# Shaping a minibinder against YosH

The target is putative YosH, and the sequence used here may be just one domain of it. The binding site combines a strand near its C-terminus with neighboring helices and loops rich in acidic residues.

Target sequence: MKFYEVHEPYYALVKARDKDEAIKLYTELVADDGSLHEETKEVSRDYALIRFGRALGEDKELMPVEKVIDEFNDEQNNILLIDGSLI

Starting 92-residue minibinder: QSIRRIGRPPVEIDVEEAERYIERLEKLGYGIESLKELGKNSPDKELRRAAAKIAAFMRAFARRESEKFKWELPESEEEIISLFELLLEKLQ

Folding the sequences together gives this model.
């Protein structure tokens, strides 16, 4: 699995098999401003894990470490983080 | 699986004002789906960005479960209104 960040139009951290799958998922769930191929950047696994594990949720709490690891490591395409209440 | 939402302080948006802007766009023929189409396809990047953001706003607004609507994204109420005004200016 690979990891992608999108900053515009809205922030997301995406786990997906490749860039095209990341863009498809972001478009379906978040938005599409026609520039997603330029806006979607692959990030390292280490960077993505740190961003995911340190993010405070809507409840202002960190996710338990075991749950972070389980969700991060599964082999399914998913949006790991999204800015605000888009979906 | 769940999606982790980064927590943001909500910004309250005047529901009646939002409804008036949405109605103005709809009278010009623009709803959620046509704004999504503009967001993907317009040659004007500023228009694409605004259309994409307002389409997302309208989707969230349509799904609100209370008389109040709170927008939990980086835009303030003033910024949301500015995006509506930009769309109306460009699309009329």
């Amino acid at each position: 699995m690979k990891f992608y960040e999108v900053h515009e139009p809205y922030y997301a951290l995406v786990k997906a098999r490749d860039k095209d799958e990341a863009i498809k998922l972001y478009t379906e769930l978040v938005a599409d401003d026609g520039s997603l191929h330029e806006e979607t950047k692959e990030v390292s696994r280490d960077y993505a894990l740190i961003r995911f594990g340190r993010a405070l949720g809507e409840d202002k709490e960190l996710m338990p470490v075991e749950k972070v690891i389980d969700e991060f490591n599964d082999e399914q395409n998913n949006i790991l983080l999204i800015d605000g209440s888009l979906i | 699986q769940s999606i982790r939402r980064i927590g943001r302080p909500p910004v309250e948006i005047d529901v009646e004002e939002a409804e008036r802007y949405i109605e103005r766009l709809e009278k010009l023929g623009y709803g959620i789906e046509s704004l999504k189409e503009l967001g993907k396809n317009s040659p004007d990047k500023e228009l694409r960005r605004a259309a994409a953001k307002i389409a997302a706003f309208m989707r969230a607004f349509a799904r609100r479960e209370s008389e109040k609507f709170k927008w939990e994204l980086p835009e303030s109420e003033e910024e949301i209104i500015s995006l509506f005004e930009l769309l109306l200016e460009k699309l009329q």

All structures and outcomes here are computed, not measured. Each candidate mutates the current lead, the best design so far. Residues belong to the binder unless marked as the target's.

## The N-terminal strand and the helical face

Is Q1->F + G39->K + R49->H + E72->H enhancing, neutral or detrimental for affinity? Q1 hydrogen-bonds to target D74 and N78, G39 pairs backbones with target G34, and R49 forms salt bridges with target E8, D33 and E39. E72 only grazes the surface.

Prediction: Detrimental. No reliable binding pose emerges. Lost charge pairing or crowding at position 39 could be responsible.

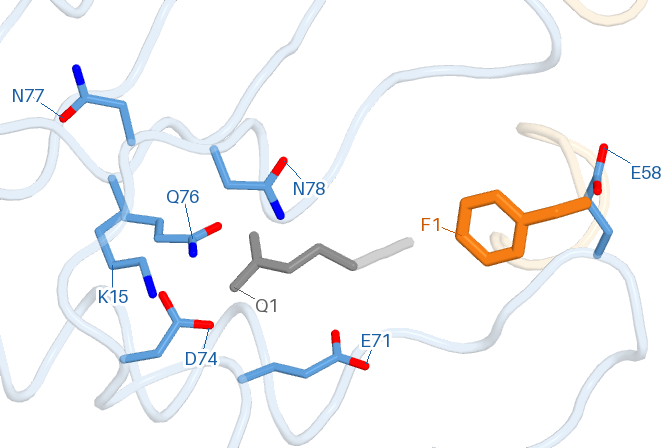
Q1->F overlaid on the earlier pose near target D74 and N78, with the old side chain gray, the new one orange and target residues blue. Here and below, any dashes link polar atoms that lie close in one sampled model; the text goes by what most predictions agree on, which may be fewer bonds.

How does G7->M compare with the current lead? G7 skims target loop residues L56, G57 and E58.

Prediction: It probably matches the lead. Methionine rests against target E58 while R5 stops doing so, perhaps an even trade. It is not kept.

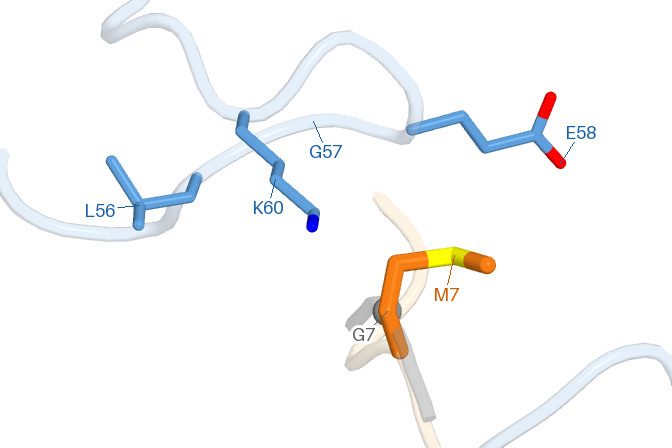
G7->M beside target L56, G57 and E58.

What does R5->E do to affinity? Strand residue R5 lies against target E58 and I82, sharing a backbone hydrogen bond with the former.

Prediction: Lowers it. The binder's placement becomes uncertain, plausibly because glutamate repels target E58.

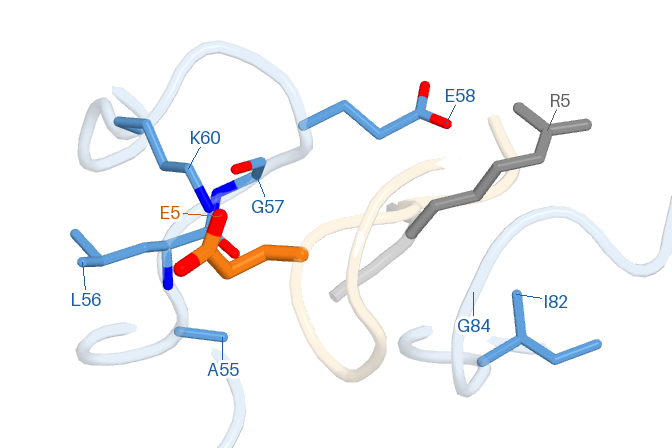
R5->E overlaid on the earlier pose near target E58 and I82.

Is S2->N + R48->K enhancing, neutral or detrimental? S2 makes only glancing contact, while R48, in helix 3, hydrogen-bonds to target S35 and the backbone of target D33.

Prediction: Neutral. N2 gains a backbone hydrogen bond with target N78, while K48 loses the arginine's bonds. The effects may cancel, and the lead stays.

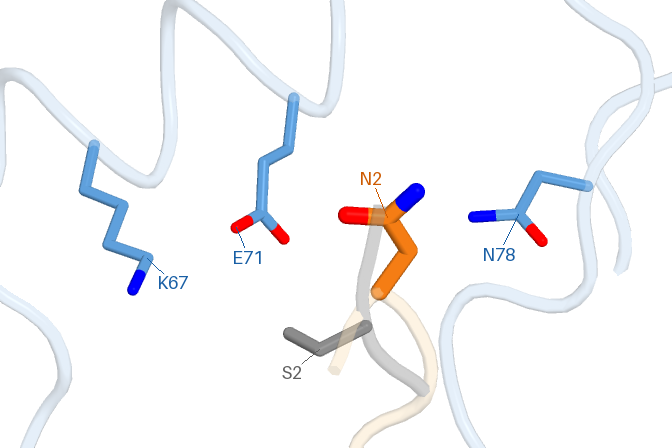
S2->N near target K67, E71 and N78.

How does R5->Y + R48->T + E72->A + L73->F fare against the lead? R5 contacts target E58 and I82, R48 bonds to target D33 and S35, E72 brushes target S85, and L73 leans on target Y10.

Prediction: It probably underperforms. The complex has no dependable pose. Replacing both interface arginines is a possible cause, though neither is isolated here.

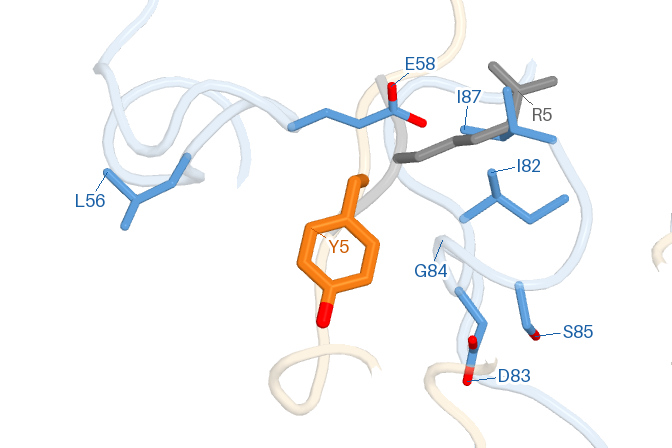
R5->Y near target E58, I82 and S85.

## Around target Y10 and the flanking loops

What does A56->V do to affinity? A56, in helix 3, scarcely reaches target V30.

Prediction: Raises it. Valine packs against target Y10, suggesting that its branched, nonpolar side chain fills space alanine leaves open. This becomes the current lead.

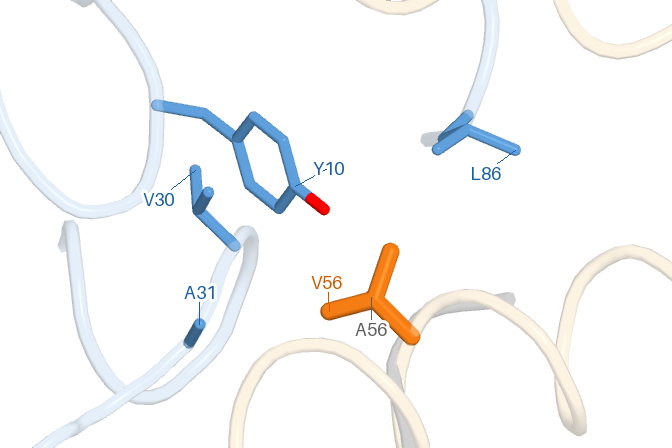
A56->V among target Y10, V30, A31 and L86.

Is G7->P + E67->D enhancing, neutral or detrimental? G7 lightly brushes target L56 and E58, and loop residue E67 has no lasting target contact.

Prediction: Enhancing. Proline settles against target G57 and E58, and may stiffen the loop leaving the strand. D67 stays off the interface, so proline is the likelier contributor. E72 gains a backbone bond with target S85, although R5, R8 and K40 lose some packing. Both mutations carry forward.

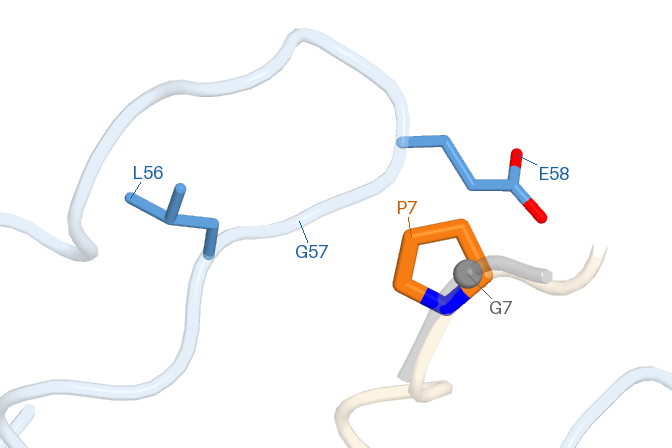
G7->P beside target L56, G57 and E58.

How does E72->K compare with the current lead? E72 rests against target S85, their backbones hydrogen-bonded.

Prediction: It probably matches the lead. Lysine preserves both contacts, as might be expected where the hydrogen bond needs no particular side chain. The lead retains E72.

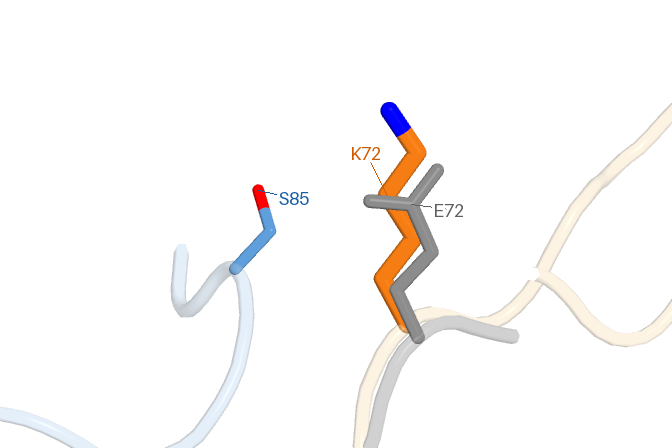
E72->K next to target S85.

What does P7->S + E75->K do to affinity? P7 sits against target G57 and E58, while loop residue E75 both touches and hydrogen-bonds to target Y10.

Prediction: Lowers it sharply. Serine hardly engages the target loop, lysine leaves target Y10, and E72 loses hold of target S85. Loosening separate parts of the interface together may explain the large drop.

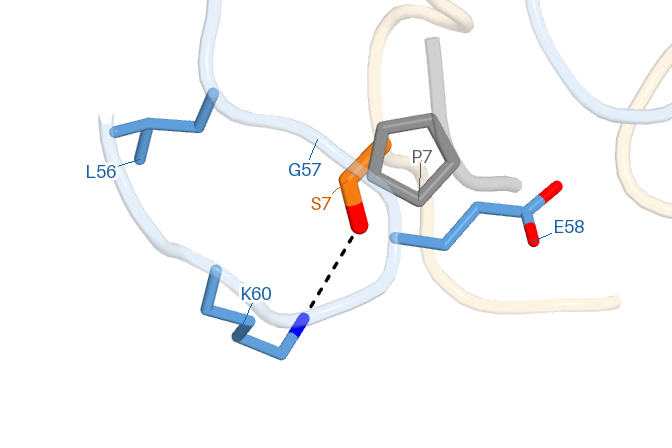
P7->S near target L56, G57, E58 and K60.

Is S2->N + Y21->K + L73->A + E75->D enhancing, neutral or detrimental? S2 grazes target N78, and Y21 lies off the interface in helix 1. L73 contacts target Y10, D83, G84 and L86, while E75 bonds to target Y10.

Prediction: Enhancing. N2 forms a backbone bond with target N78 as Q1 lets go, and D75 keeps the bond to target Y10. Alanine gives up leucine's packing, but V56 now reaches target L86 and I6 meets target I82. Smaller loop residues may let their neighbors settle closer. All four mutations enter the lead.

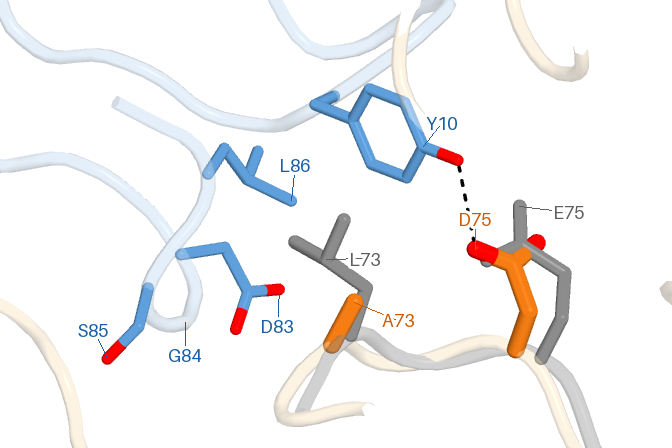
L73->A + E75->D around target Y10, D83 and L86.

How does D75->L measure up to the current lead? D75 lies against target Y10 and hydrogen-bonds to it.

Prediction: It probably underperforms. Leucine keeps the packing, but its side chain cannot accept a hydrogen bond. New contacts from A52 and K53 apparently fail to compensate.

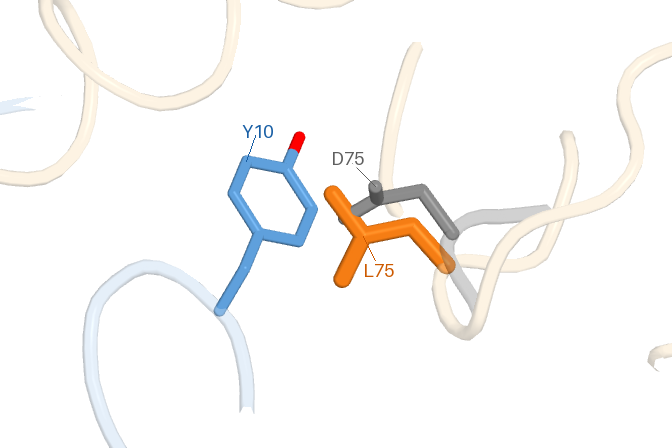
D75->L beside target Y10.

What does E65->D do to affinity? E65 occupies a loop with no persistent target contact.

Prediction: Leaves it unchanged. Aspartate also stays clear of the target and carries the same charge, which likely explains the tie. It is not adopted.

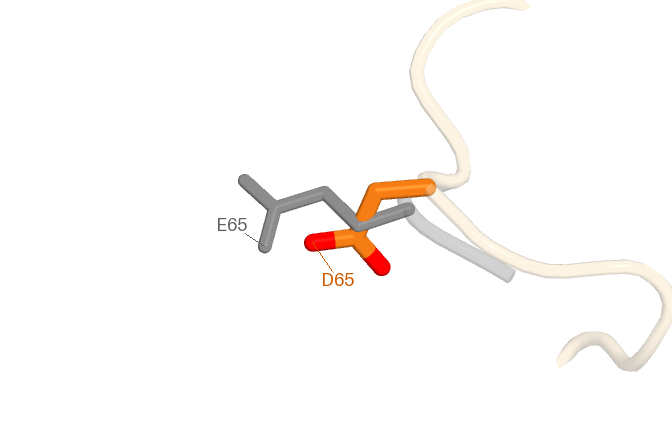
E65->D, with no target residue close enough to draw.

Is N2->E + G31->T + P74->Y + D75->M enhancing, neutral or detrimental? N2 bonds to target N78, G31 sits in a loop off the interface, P74 nestles against target Y10 and D83, and D75 bonds to target Y10.

Prediction: Strongly detrimental. E2 and M75 lose those hydrogen bonds, Y74 trades its packing for a backbone bond with target D83, and T31 remains unengaged. V56 also slips off target L86. The losses probably add up.

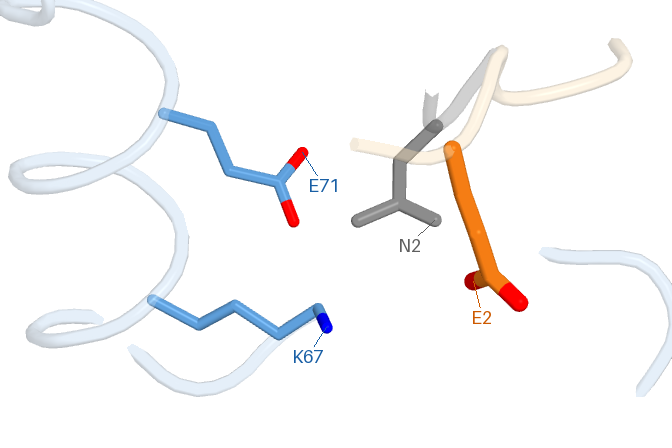
N2->E near target K67 and E71.

## Helix 3 and the neighboring contacts

How does G39->L + R48->A + R59->Q + R63->E compare with the lead? G39 and R48 hydrogen-bond to the target's D33–S35 loop, R59 bonds to the backbone of target L29, V30 and L86, and R63 skims target I87.

Prediction: It probably underperforms by a wide margin. No trustworthy pose is found. Removing arginines sacrifices hydrogen-bond donors and positive charge against an acidic target, and leucine may not fit where glycine does.

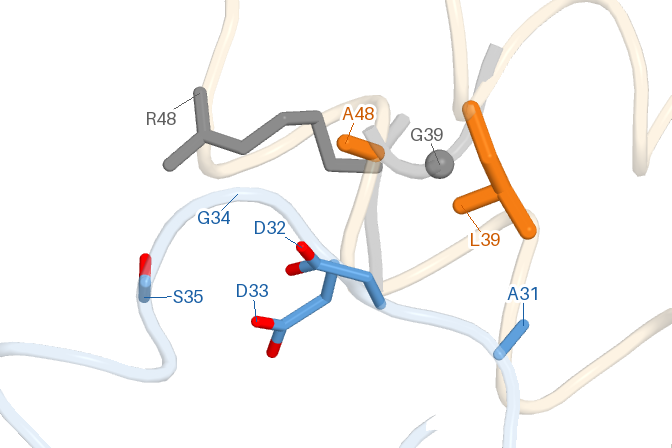
R48->A + G39->L by target D32, D33, G34 and S35.

What does P74->Y alone do to affinity? P74 rests on target Y10 and D83.

Prediction: Lowers it. Tyrosine still touches target Y10 and makes a backbone bond with target D83, so the contacts offer no clear explanation. Proline's rigidity may be what counts.

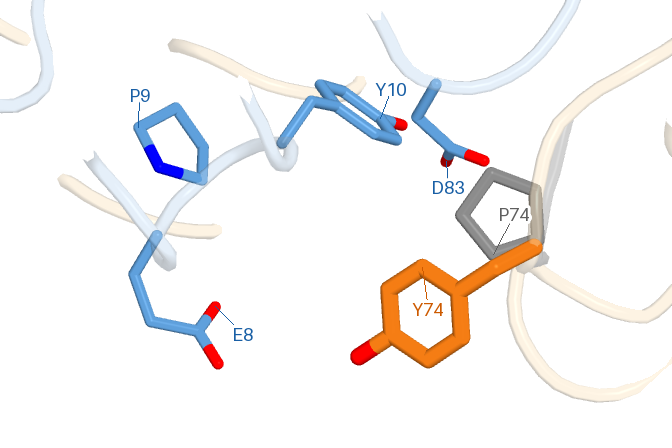
P74->Y near target P9, Y10 and D83.

Is E17->T + E19->D + K40->R + A73->L enhancing, neutral or detrimental? E17 and E19 lie off the interface in helix 1, K40 meets target D32, and A73 just reaches target G84 and L86.

Prediction: Detrimental. T17 and D19 stay out of contact, and R40 still meets target D32. Leucine packs against target Y10, G84 and L86, but R59 loses bonds to target L29 and L86, and W71 leaves target L86. The added bulk may displace these neighbors.

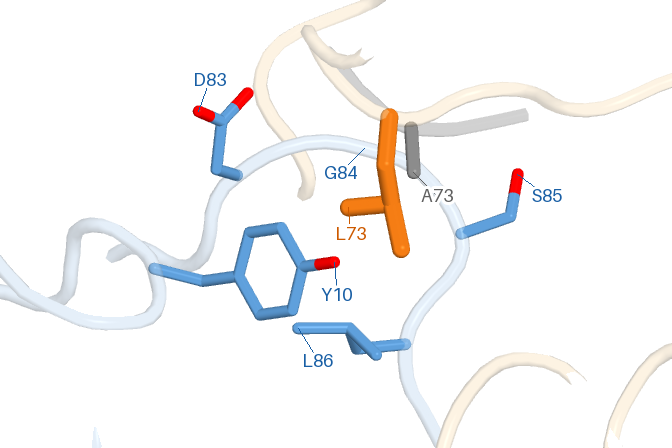
A73->L among target Y10, G84 and L86.

How does R48->N + A52->N fare against the lead? Both helix 3 residues press against target D33, and R48 hydrogen-bonds to target D33 and S35.

Prediction: It probably falls far short. N48 keeps only the bond to target D33, N52 shifts to target P9 and A31, and G39 loses its bond with target G34. Less reach at 48 and more bulk at 52 may unseat this patch.

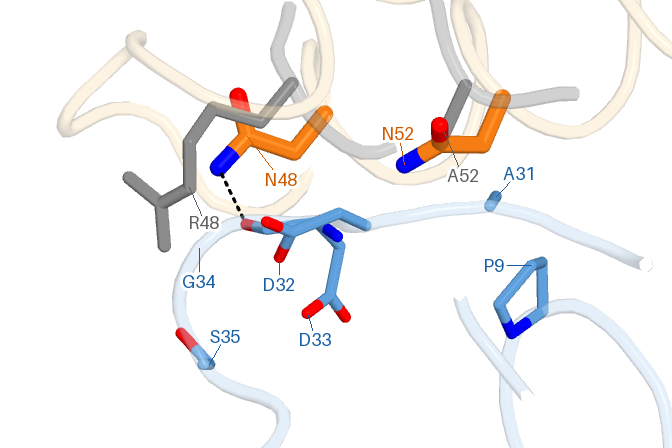
A52->N + R48->N near target P9, A31, D33 and S35.

## Along the target's C-terminal strand and tail

What does R4->M + R48->L do to affinity? R4 pairs backbones with target L80 and I82, lies across target M63 and L81, and bonds to the backbone of target E61. R48 holds target D33 and S35.

Prediction: Lowers it greatly. The binder cannot be placed with confidence. Nonpolar replacements lack arginine's charge and side-chain hydrogen bonds, a likely cost at either position.

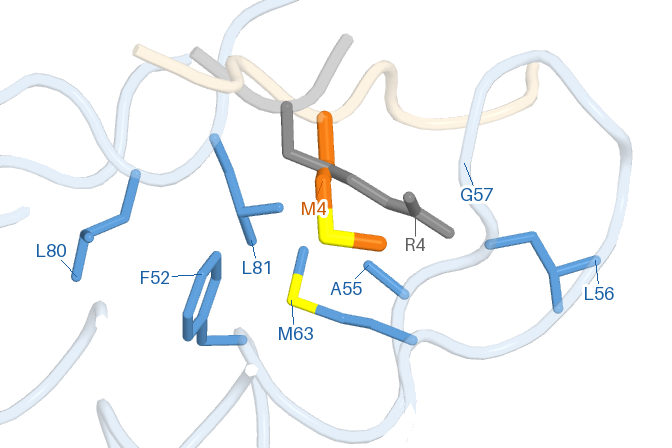
R4->M near target M63, L80 and L81.

Is E72->S enhancing, neutral or detrimental? E72 touches and hydrogen-bonds to target S85, but sits near the like charge of target E58.

Prediction: Neutral. Serine keeps only the backbone bond with target S85. Relief from repulsion may offset the lost contacts, and the lead is unchanged.

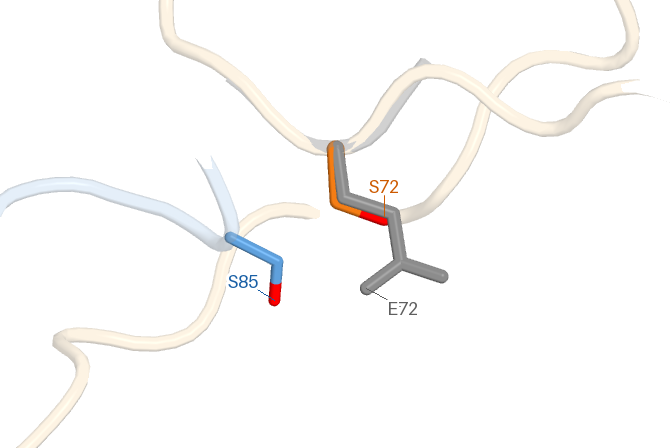
E72->S next to target S85.

## The whole interface

The best design carries S2->N + G7->P + Y21->K + A56->V + E67->D + L73->A + E75->D. It is predicted to be far better than the start, with a confidently modelled interface.

Final sequence: QNIRRIPRPPVEIDVEEAERKIERLEKLGYGIESLKELGKNSPDKELRRAAAKIAVFMRAFARRESDKFKWEAPDSEEEIISLFELLLEKLQ

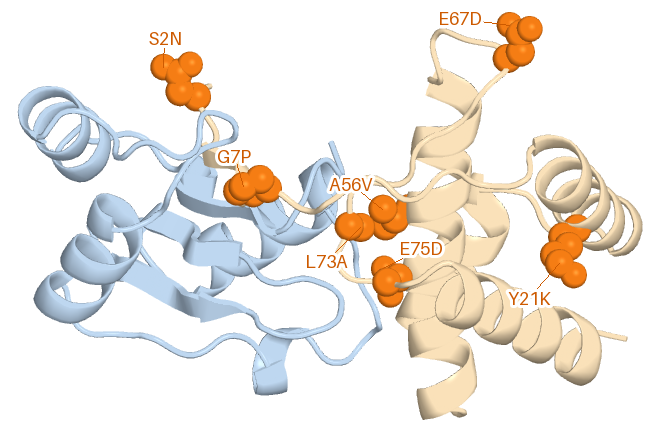
The final complex, with the target pale blue, the binder pale orange and side chains that differ from the start as orange spheres.

The predictions favor a binder strand, R4 to I6, that pairs with the backbone of target L80, I82 and G84, followed by proline at 7. Around target Y10, they favor nonpolar valine at 56, proline at 74 and an acidic hydrogen-bond acceptor at 75.

Facing the target's acidic loops and exposed backbone, they favor arginines at 48, 49 and 59. Small residues appear to suit 39, 52 and 73, though the evidence for all these positions comes from combined mutations. Position 72 bonds through its backbone and tolerates different side chains.

The changes to avoid, on these predictions, are glutamate at 5, tyrosine at 74, a nonpolar residue at 75 and removing several interface arginines together.